# Mutating a minibinder against 4a-hydroxytetrahydrobiopterin dehydratase

The target is 4a-hydroxytetrahydrobiopterin dehydratase from Thiotrichaceae.

Target sequence: MSAENLDQAWKVSKRPANISRSFQFETYDALRQFLDDLADVSEKAGYYPNLNFTRTQVNVSIESDADELGSREYQFAEQTDALLTQQAA

Starting binder: SEEEEIMLAAARVILEEGEDPELRELARRVLEGGDEEAKRKFRKIQTVRISEDGEVQITVNASKESWKQFRKLLKEGDVLEKIFEVLKEKLQ

The two are predicted to dock like this:
Amino acid sequence: MSAENLDQAWKVSKRPANISRSFQFETYDALRQFLDDLADVSEKAGYYPNLNFTRTQVNVSIESDADELGSREYQFAEQTDALLTQQAA
Amino acid sequence: SEEEEIMLAAARVILEEGEDPELRELARRVLEGGDEEAKRKFRKIQTVRISEDGEVQITVNASKESWKQFRKLLKEGDVLEKIFEVLKEKLQ
Repeated sequence: MSAENLDQAWKVSKRPANISRSFQFETYDALRQFLDDLADVSEKAGYYPNLNFTRTQVNVSIESDADELGSREYQFAEQTDALLTQQAA
Repeated sequence: SEEEEIMLAAARVILEEGEDPELRELARRVLEGGDEEAKRKFRKIQTVRISEDGEVQITVNASKESWKQFRKLLKEGDVLEKIFEVLKEKLQ
């Protein structure tokens, strides 16, 4: 995946190279399920994001020590976004 | 300090409500004080703070080990919800 395929809800910054997105939830139970699903995605991909959350909001941040994010980071962002459709079930 | 008081409150919830022996032992060491290694490990797993808006926030570091330990807190005893509750009460 590359930056051009990234959902526009992800905020992009440089120095350091970072993308982040905030996810809102109506209930803590929905937020907790999202985090558990994200843990599964992370374990299967072998990639782990920075996480900051409250009872109703999760901010997922993907940062690289390199000067640029790679396809691995962008693919992880896409996999994270896919969880939103799974939550509707 | 405020940061340390918040960390101690979170550690107390983990010790009292948690089910994982390793996390509970780490929390015990943090609460006893004088153990900088325990405090460092605890902060690496997750950091609790209160934002300028008065909202309780939890941060998890981008590492496999931090997420592995954090996931234990997600699954058992609703420890994170208790942490949110306890710290919200301290604000009042």

All structures and binding changes here are computed predictions, not measurements.

## L15Y+Q57E+R71K

Q: Binder Arg71 forms salt bridges with target Asp36, Asp40 and Glu43, Gln57 grazes the target's strand, and Leu15 makes no lasting contact. What does L15Y+Q57E+R71K do?

A: Predicted binding is unchanged, so the starting design remains the incumbent. Lys71 bridges only to Glu43, while Glu57 meets target Thr54. Some of arginine's bridges may be dispensable.

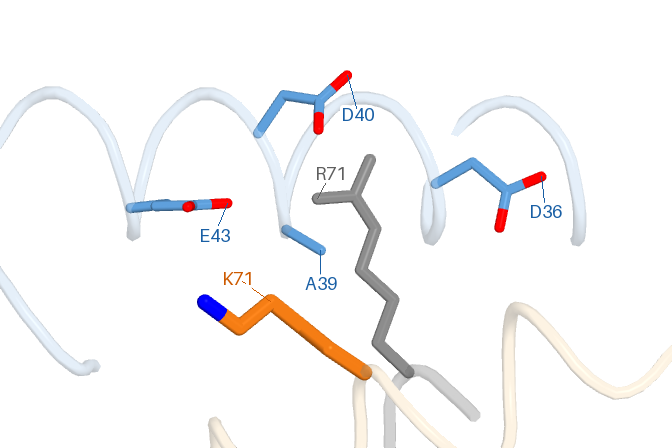
R71K, with the old side chain gray, the new one orange, and target Asp36, Ala39, Asp40 and Glu43 blue. The close-ups each come from a single predicted structure, whose polar contacts are dashed; a bond that most other predictions lack is treated as absent in the text.

## E52K+E81P+L87A

Q: Binder Glu81 touches target Tyr28 and pairs with Arg55; Glu52 and Leu87 lack steady contacts. How does E52K+E81P+L87A fare?

A: It is predicted to be helpful and becomes the incumbent. Pro81 keeps only Tyr28, and binder Leu74 gains target Arg32 and Asp36. The helices may sit better, though no single mutation can be credited.

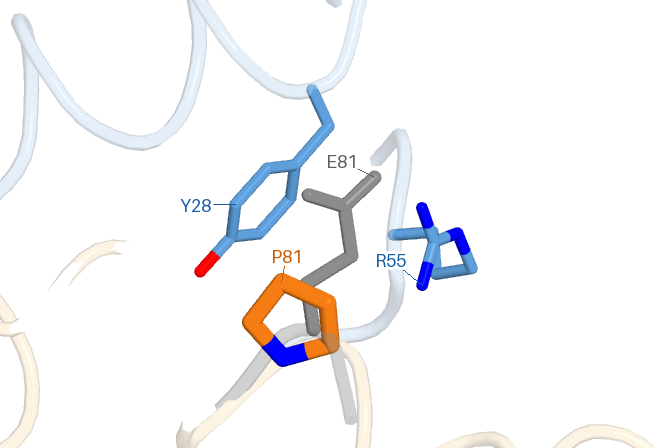
E81P beside target Tyr28 and Arg55.

## K64L+R71L+F84S

Q: Binder Lys64 rests on target Tyr48, Arg71 on the acidic helix, and Phe84 on Phe53, Thr54 and Arg55. What follows from K64L+R71L+F84S?

A: Predicted binding is greatly reduced, and the binder can no longer be placed reliably. Losing charge pairing and aromatic packing together is a plausible cause.

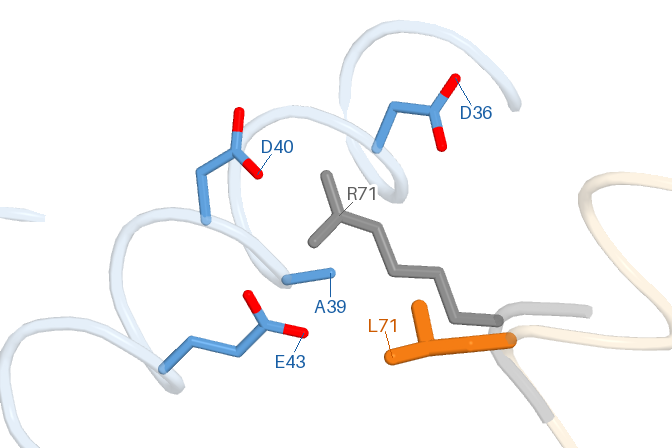
R71L with target Asp36, Asp40 and Glu43.

## I58L+R71Y+F84Y

Q: Binder Ile58 and Phe84 both contact target Phe53, while Arg71 bridges to Asp36 and Glu43. What about I58L+R71Y+F84Y?

A: It is computed to be strongly unfavorable. Leu58 and Tyr84 preserve their positions' contacts, but uncharged Tyr71 forms no salt bridges, and binder Phe70 leaves target Leu51. Either loss could matter.

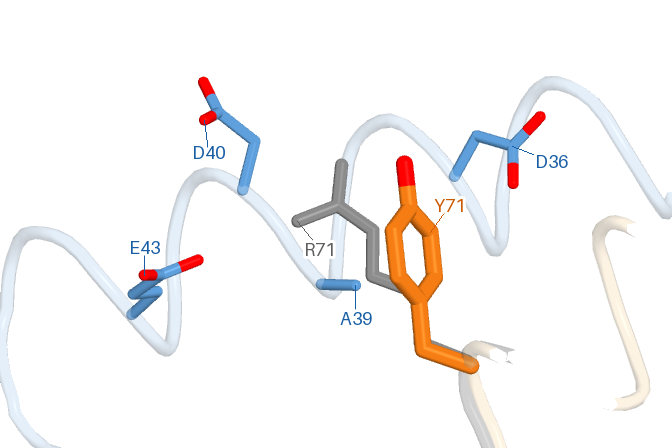
R71Y near target Asp36, Ala39 and Glu43.

## Q57E+T59S+N61R

Q: Binder Gln57 and Thr59 lie against target Asn52, and Asn61 skims Pro49 and Asn50. Does Q57E+T59S+N61R matter?

A: It is predicted to be harmless, and the incumbent stays. Ser59 hydrogen-bonds to Asn52, Glu57 still touches it, and Arg61 remains peripheral. Binder Glu55 loses target Thr54, perhaps offsetting the new bond.

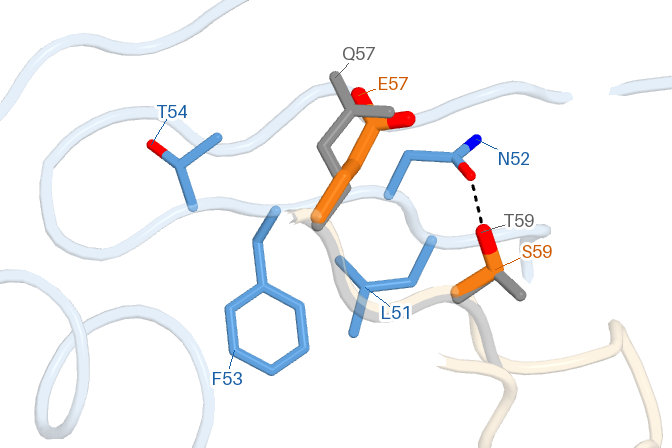
Q57E+T59S along target Leu51 to Thr54.

## I58E+A62M+L80I

Q: Binder Ile58 pairs with target Phe53, Ala62 nestles against Pro49 and Asn50, and Leu80 grazes Tyr28 and Phe53. How does I58E+A62M+L80I compare?

A: It is expected to hurt badly. Met62 adds target Tyr47 and Tyr48, and Ile80 meets Tyr28, but binder Phe70 loses Leu51. Glu58 keeps the backbone pairing yet puts a charge against Phe53, which is probably costly.

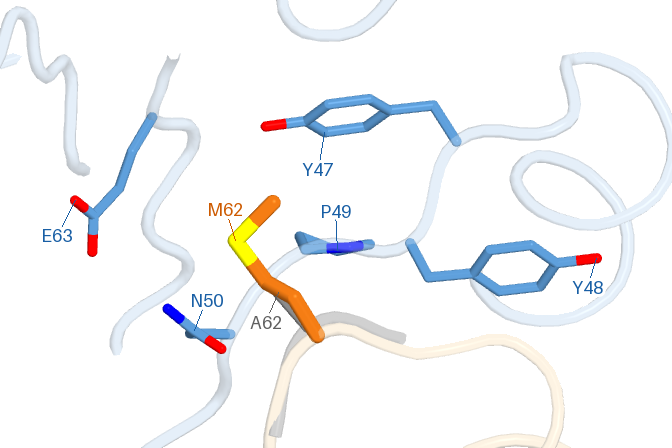
A62M among target Tyr47, Tyr48, Pro49 and Asn50.

## I58M+A62L+P81K

Q: With binder Ile58 on target Phe53, Ala62 on Pro49 and Asn50, and Pro81 on Tyr28, what does I58M+A62L+P81K bring?

A: Predicted binding is reduced. Those contacts persist and Leu62 adds target Tyr48, but binder Phe70 again loses Leu51. Extra bulk may nudge the binder out of position.

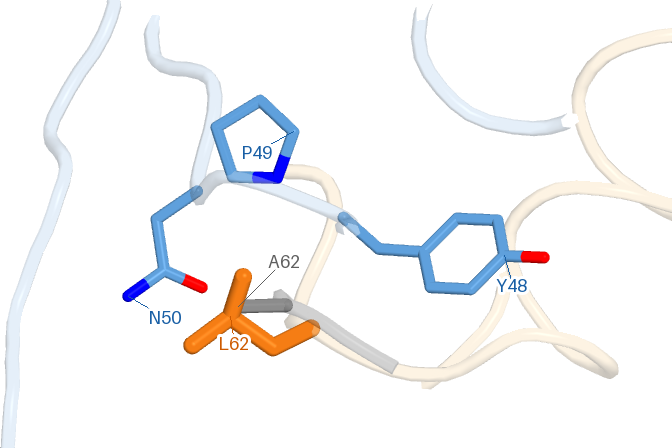
A62L against target Tyr48, Pro49 and Asn50.

## E55S+R71K+L80I

Q: Binder Glu55 touches target Thr54, Arg71 grips Asp36 and Glu43, and Leu80 hardly reaches Tyr28 and Phe53. What happens with E55S+R71K+L80I?

A: It is computed to be unfavorable. Ile80 settles against both aromatic residues, but Ser55 loses Thr54, and Lys71 bridges to target Asp40 and Glu43 while releasing Asp36. The losses may outweigh the added packing.

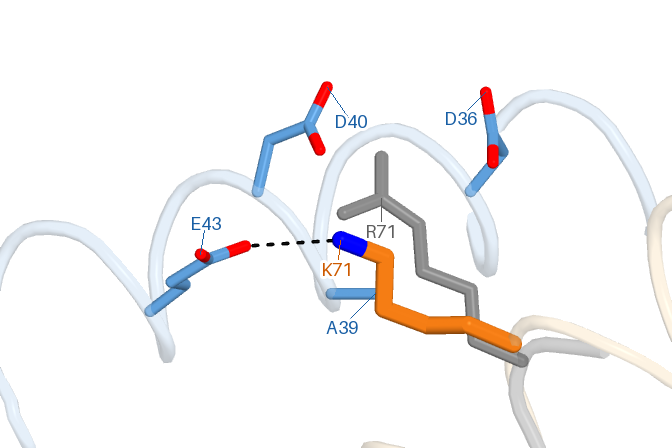
R71K facing target Asp36, Asp40 and Glu43.

## E55R+A62I+K64A

Q: Binder Glu55 meets target Thr54, Ala62 hydrogen-bonds through its backbone to Asn50, and Lys64 leans on Tyr48. Where does E55R+A62I+K64A lead?

A: It is predicted to be very harmful. Arg55 and Ala64 keep their partners, but Ile62 loses Asn50, binder Trp67 loses its hydrogen bond to Pro49, and packing on target Leu51 loosens. Branched isoleucine may distort the binder's loop.

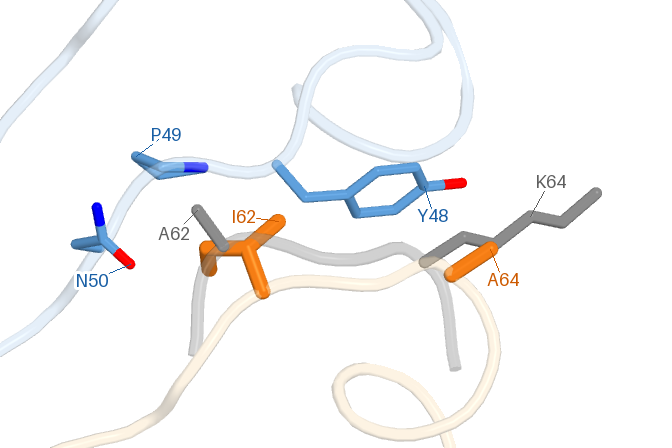
A62I+K64A beside target Tyr48, Pro49 and Asn50.

## S51N+Q57E+T59S

Q: Binder Ser51 has no regular partner, while Gln57 and Thr59 contact target Asn52. What does S51N+Q57E+T59S do?

A: Predicted binding is improved, making this variant the incumbent. Glu57 spans target Asn52 and Thr54, Ser59 hydrogen-bonds to Asn52, and binder Asn51 brushes Thr54. Q57E+T59S was neutral alongside N61R, so gaining Asn51 or keeping Asn61 seems to matter.

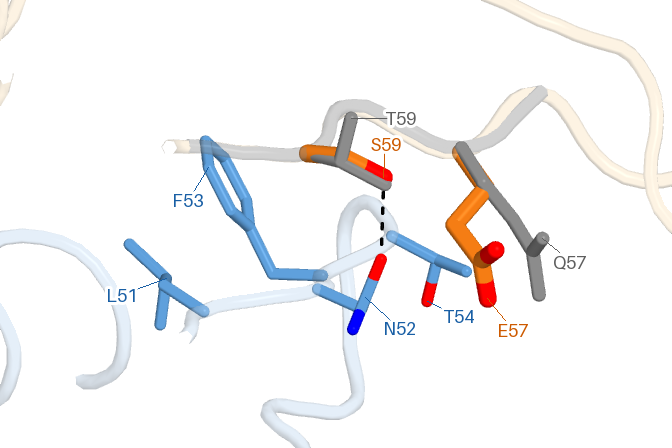
Q57E+T59S opposite target Asn52, Phe53 and Thr54.

## E55Q+V60N+L74Y

Q: Binder Val60 sits on target Leu51, Leu74 covers Arg32, Leu35 and Asp36, and Glu55 now just grazes Thr54. How does E55Q+V60N+L74Y fare?

A: It is expected to hurt considerably. Gln55 makes no steady contact, Tyr74 hydrogen-bonds to Leu35's backbone but loses Arg32, and Asn60 keeps only its backbone pairing. Polar asparagine likely suits hydrophobic Leu51 poorly.

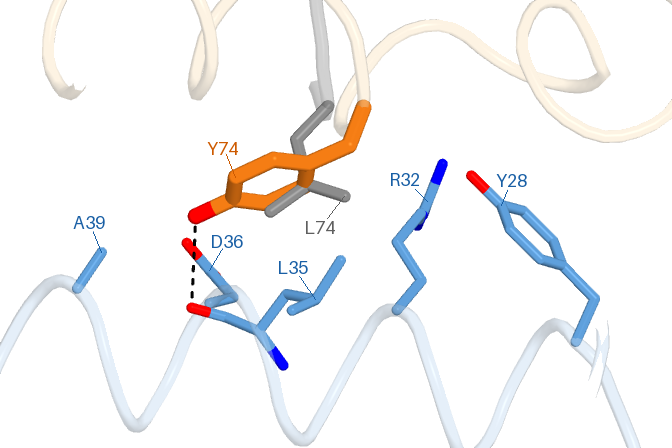
L74Y near target Arg32, Leu35 and Asp36.

## E57I+A62F+K75N

Q: Binder Glu57 contacts target Asn52 and Thr54, Ala62 touches Pro49 and Asn50, and Lys75 skims Asp36. What about E57I+A62F+K75N?

A: Predicted binding is sharply reduced. Ile57 loses Thr54, while Asn75 hydrogen-bonds to target Arg32 and Asp36. Phe62 reaches target Ala39 and Leu51, apparently crowding binder Trp67, which loses Leu38 and Pro49.

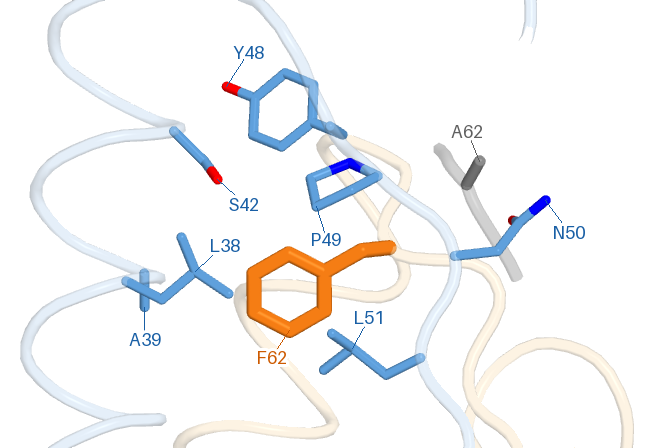
A62F among target Leu38, Ala39, Pro49 and Leu51.

## L74A+L80I+F84Y

Q: Binder Leu74 lies on the target's helix, Phe84 on its Phe53 to Arg55 stretch, and Leu80 near its Tyr28. What follows from L74A+L80I+F84Y?

A: It is computed to be highly unfavorable. Ile80 meets Tyr28, but Ala74 scarcely reaches the helix and Tyr84 loses Phe53, suggesting that too much hydrophobic packing is gone.

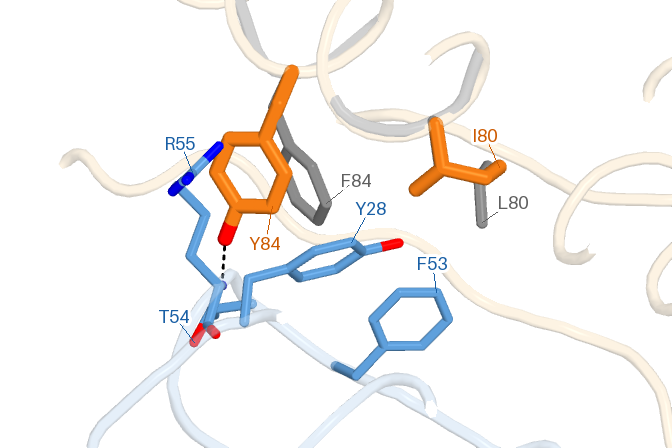
L80I+F84Y with target Tyr28, Phe53, Thr54 and Arg55.

## V60I+N61K+L74V

Q: Binder Val60 pairs with target Leu51, Asn61 brushes Pro49 and Asn50, and Leu74 spans Arg32, Leu35 and Asp36. How does V60I+N61K+L74V compare?

A: It is predicted to be very harmful. Ile60 keeps Leu51, Lys61 stays marginal, and Val74 loses Asp36. These modest contact changes do not explain so large an effect.

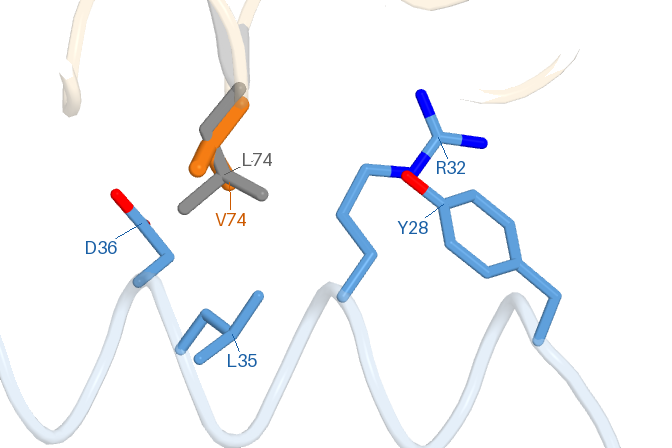
L74V beside target Arg32, Leu35 and Asp36.

## K68R+R71K+K88F

Q: Binder Arg71 bridges to target Asp36 and Glu43, whereas Lys68 and Lys88 have no stable partners. Does K68R+R71K+K88F matter?

A: Predicted binding is unchanged, and the incumbent stands. Arg68 and Phe88 stay unengaged, while Lys71 holds target Ala39 and Glu43. Keeping the positive charge appears sufficient here.

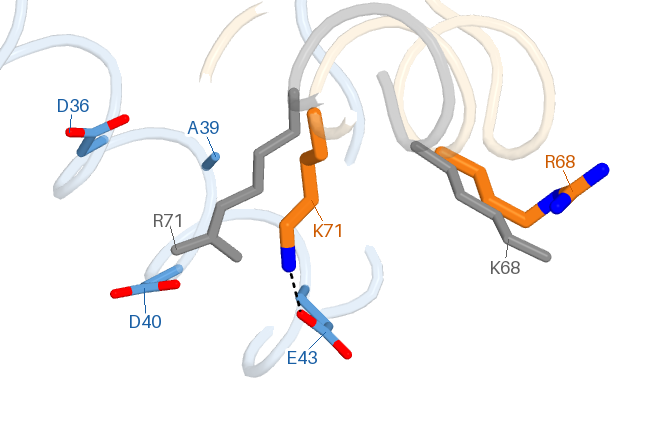
K68R+R71K with target Asp36, Ala39 and Glu43.

## E55Q+K75R+F84Y

Q: Binder Glu55 and Lys75 graze target Thr54 and Asp36 respectively, and Phe84 covers Phe53 to Arg55. What does E55Q+K75R+F84Y bring?

A: It is expected to hurt. Yet Gln55 meets Thr54, Arg75 bridges to Asp36, and Tyr84 adds target Tyr28 and a hydrogen bond to Thr54's backbone. The contacts leave this unexplained, though every variant containing F84Y is computed to be unfavorable.

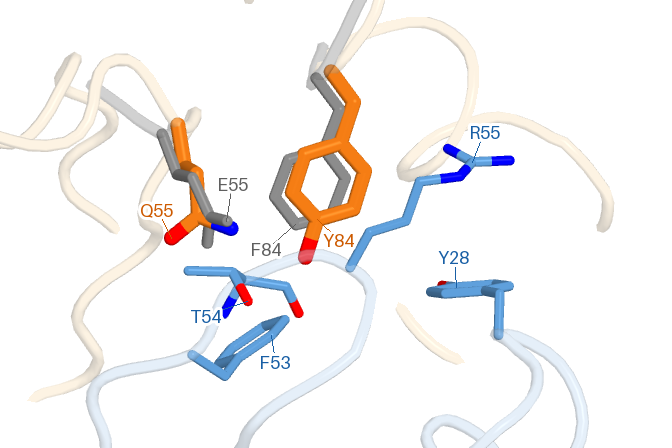
E55Q+F84Y near target Tyr28, Phe53, Thr54 and Arg55.

## N61S+P81E+F84I

Q: Binder Asn61 skims target Pro49 and Asn50, Pro81 touches Tyr28, and Phe84 covers Phe53 to Arg55. What happens with N61S+P81E+F84I?

A: It is predicted to be harmless, but is not carried forward. Ser61 stays peripheral, Glu81 keeps Tyr28 while nearing like-charged target Asp29, and Ile84 contacts Tyr28 and Arg55. An aromatic ring seems optional at binder position 84.

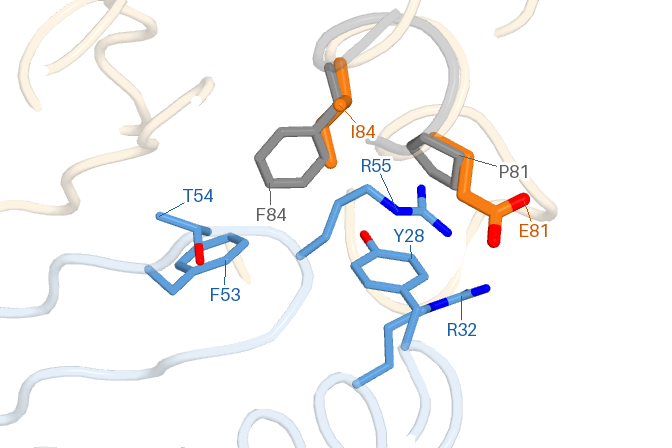
P81E+F84I beside target Tyr28, Phe53 and Arg55.

## N51Q+A62M+R71K

Q: Binder Asn51 brushes target Thr54, Ala62 fits against Pro49 and Asn50, and Arg71 holds Asp36 and Glu43. How does N51Q+A62M+R71K fare?

A: Predicted binding is greatly reduced. Gln51 stays marginal, Met62 adds target Tyr48, and Lys71 trades the Asp36 bridge for Asp40. Since R71K also appears in neutral variants, bulk at binder position 62 is the likelier cause.

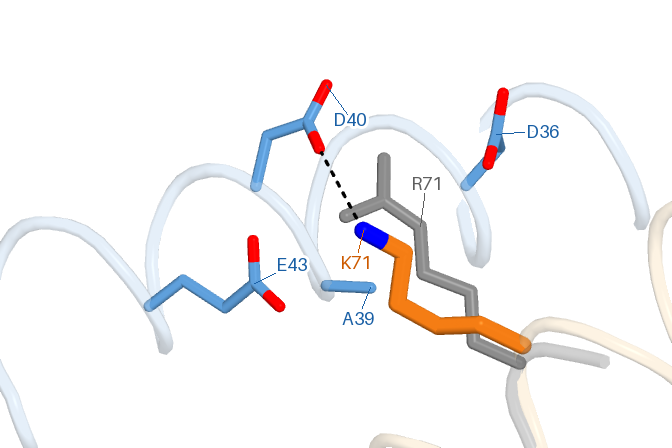
R71K opposite target Asp36, Asp40 and Glu43.

## The resulting binder

The best predicted design combines E52K+E81P+L87A with S51N+Q57E+T59S: SEEEEIMLAAARVILEEGEDPELRELARRVLEGGDEEAKRKFRKIQTVRINKDGEVEISVNASKESWKQFRKLLKEGDVLPKIFEVAKEKLQ

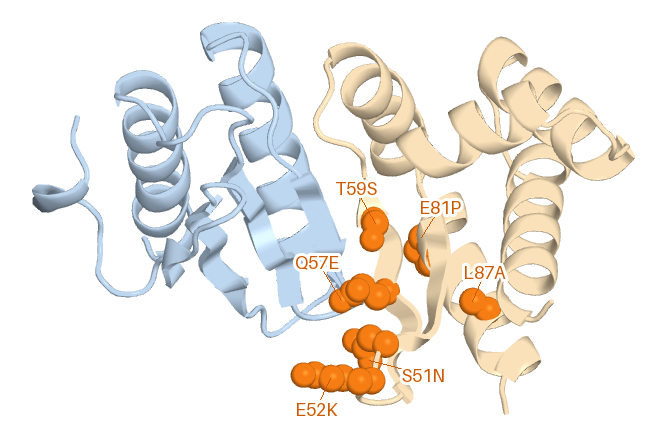
The final complex, with the target pale blue, the binder pale orange, and mutated side chains as orange spheres.

## What this target wants

The predictions favor a binder strand that pairs with the target's own. Hydrophobic Ile58 and Val60 meet target Phe53 and Leu51, while polar Glu57 and Ser59 face Asn52. In the following loop, small Ala62 is preferred: every variant enlarging it is predicted to be harmful, although each carries other mutations.

On the binder's helices, the favored arrangement has Trp67, Phe70 and Leu74 covering the hydrophobic surface around target Leu35, Leu38 and Leu51. Binder position 71 suits a positive charge facing the target's acidic helix, with arginine the safer choice and lysine sometimes tolerated. Position 84 accepts phenylalanine or isoleucine.

The predictions argue against charge at binder position 58, polarity at 60, bulk at 62, an uncharged 71, replacing Leu74, and tyrosine at 84, all inferred from combined mutations. Additional contacts alone do not reliably improve predicted binding.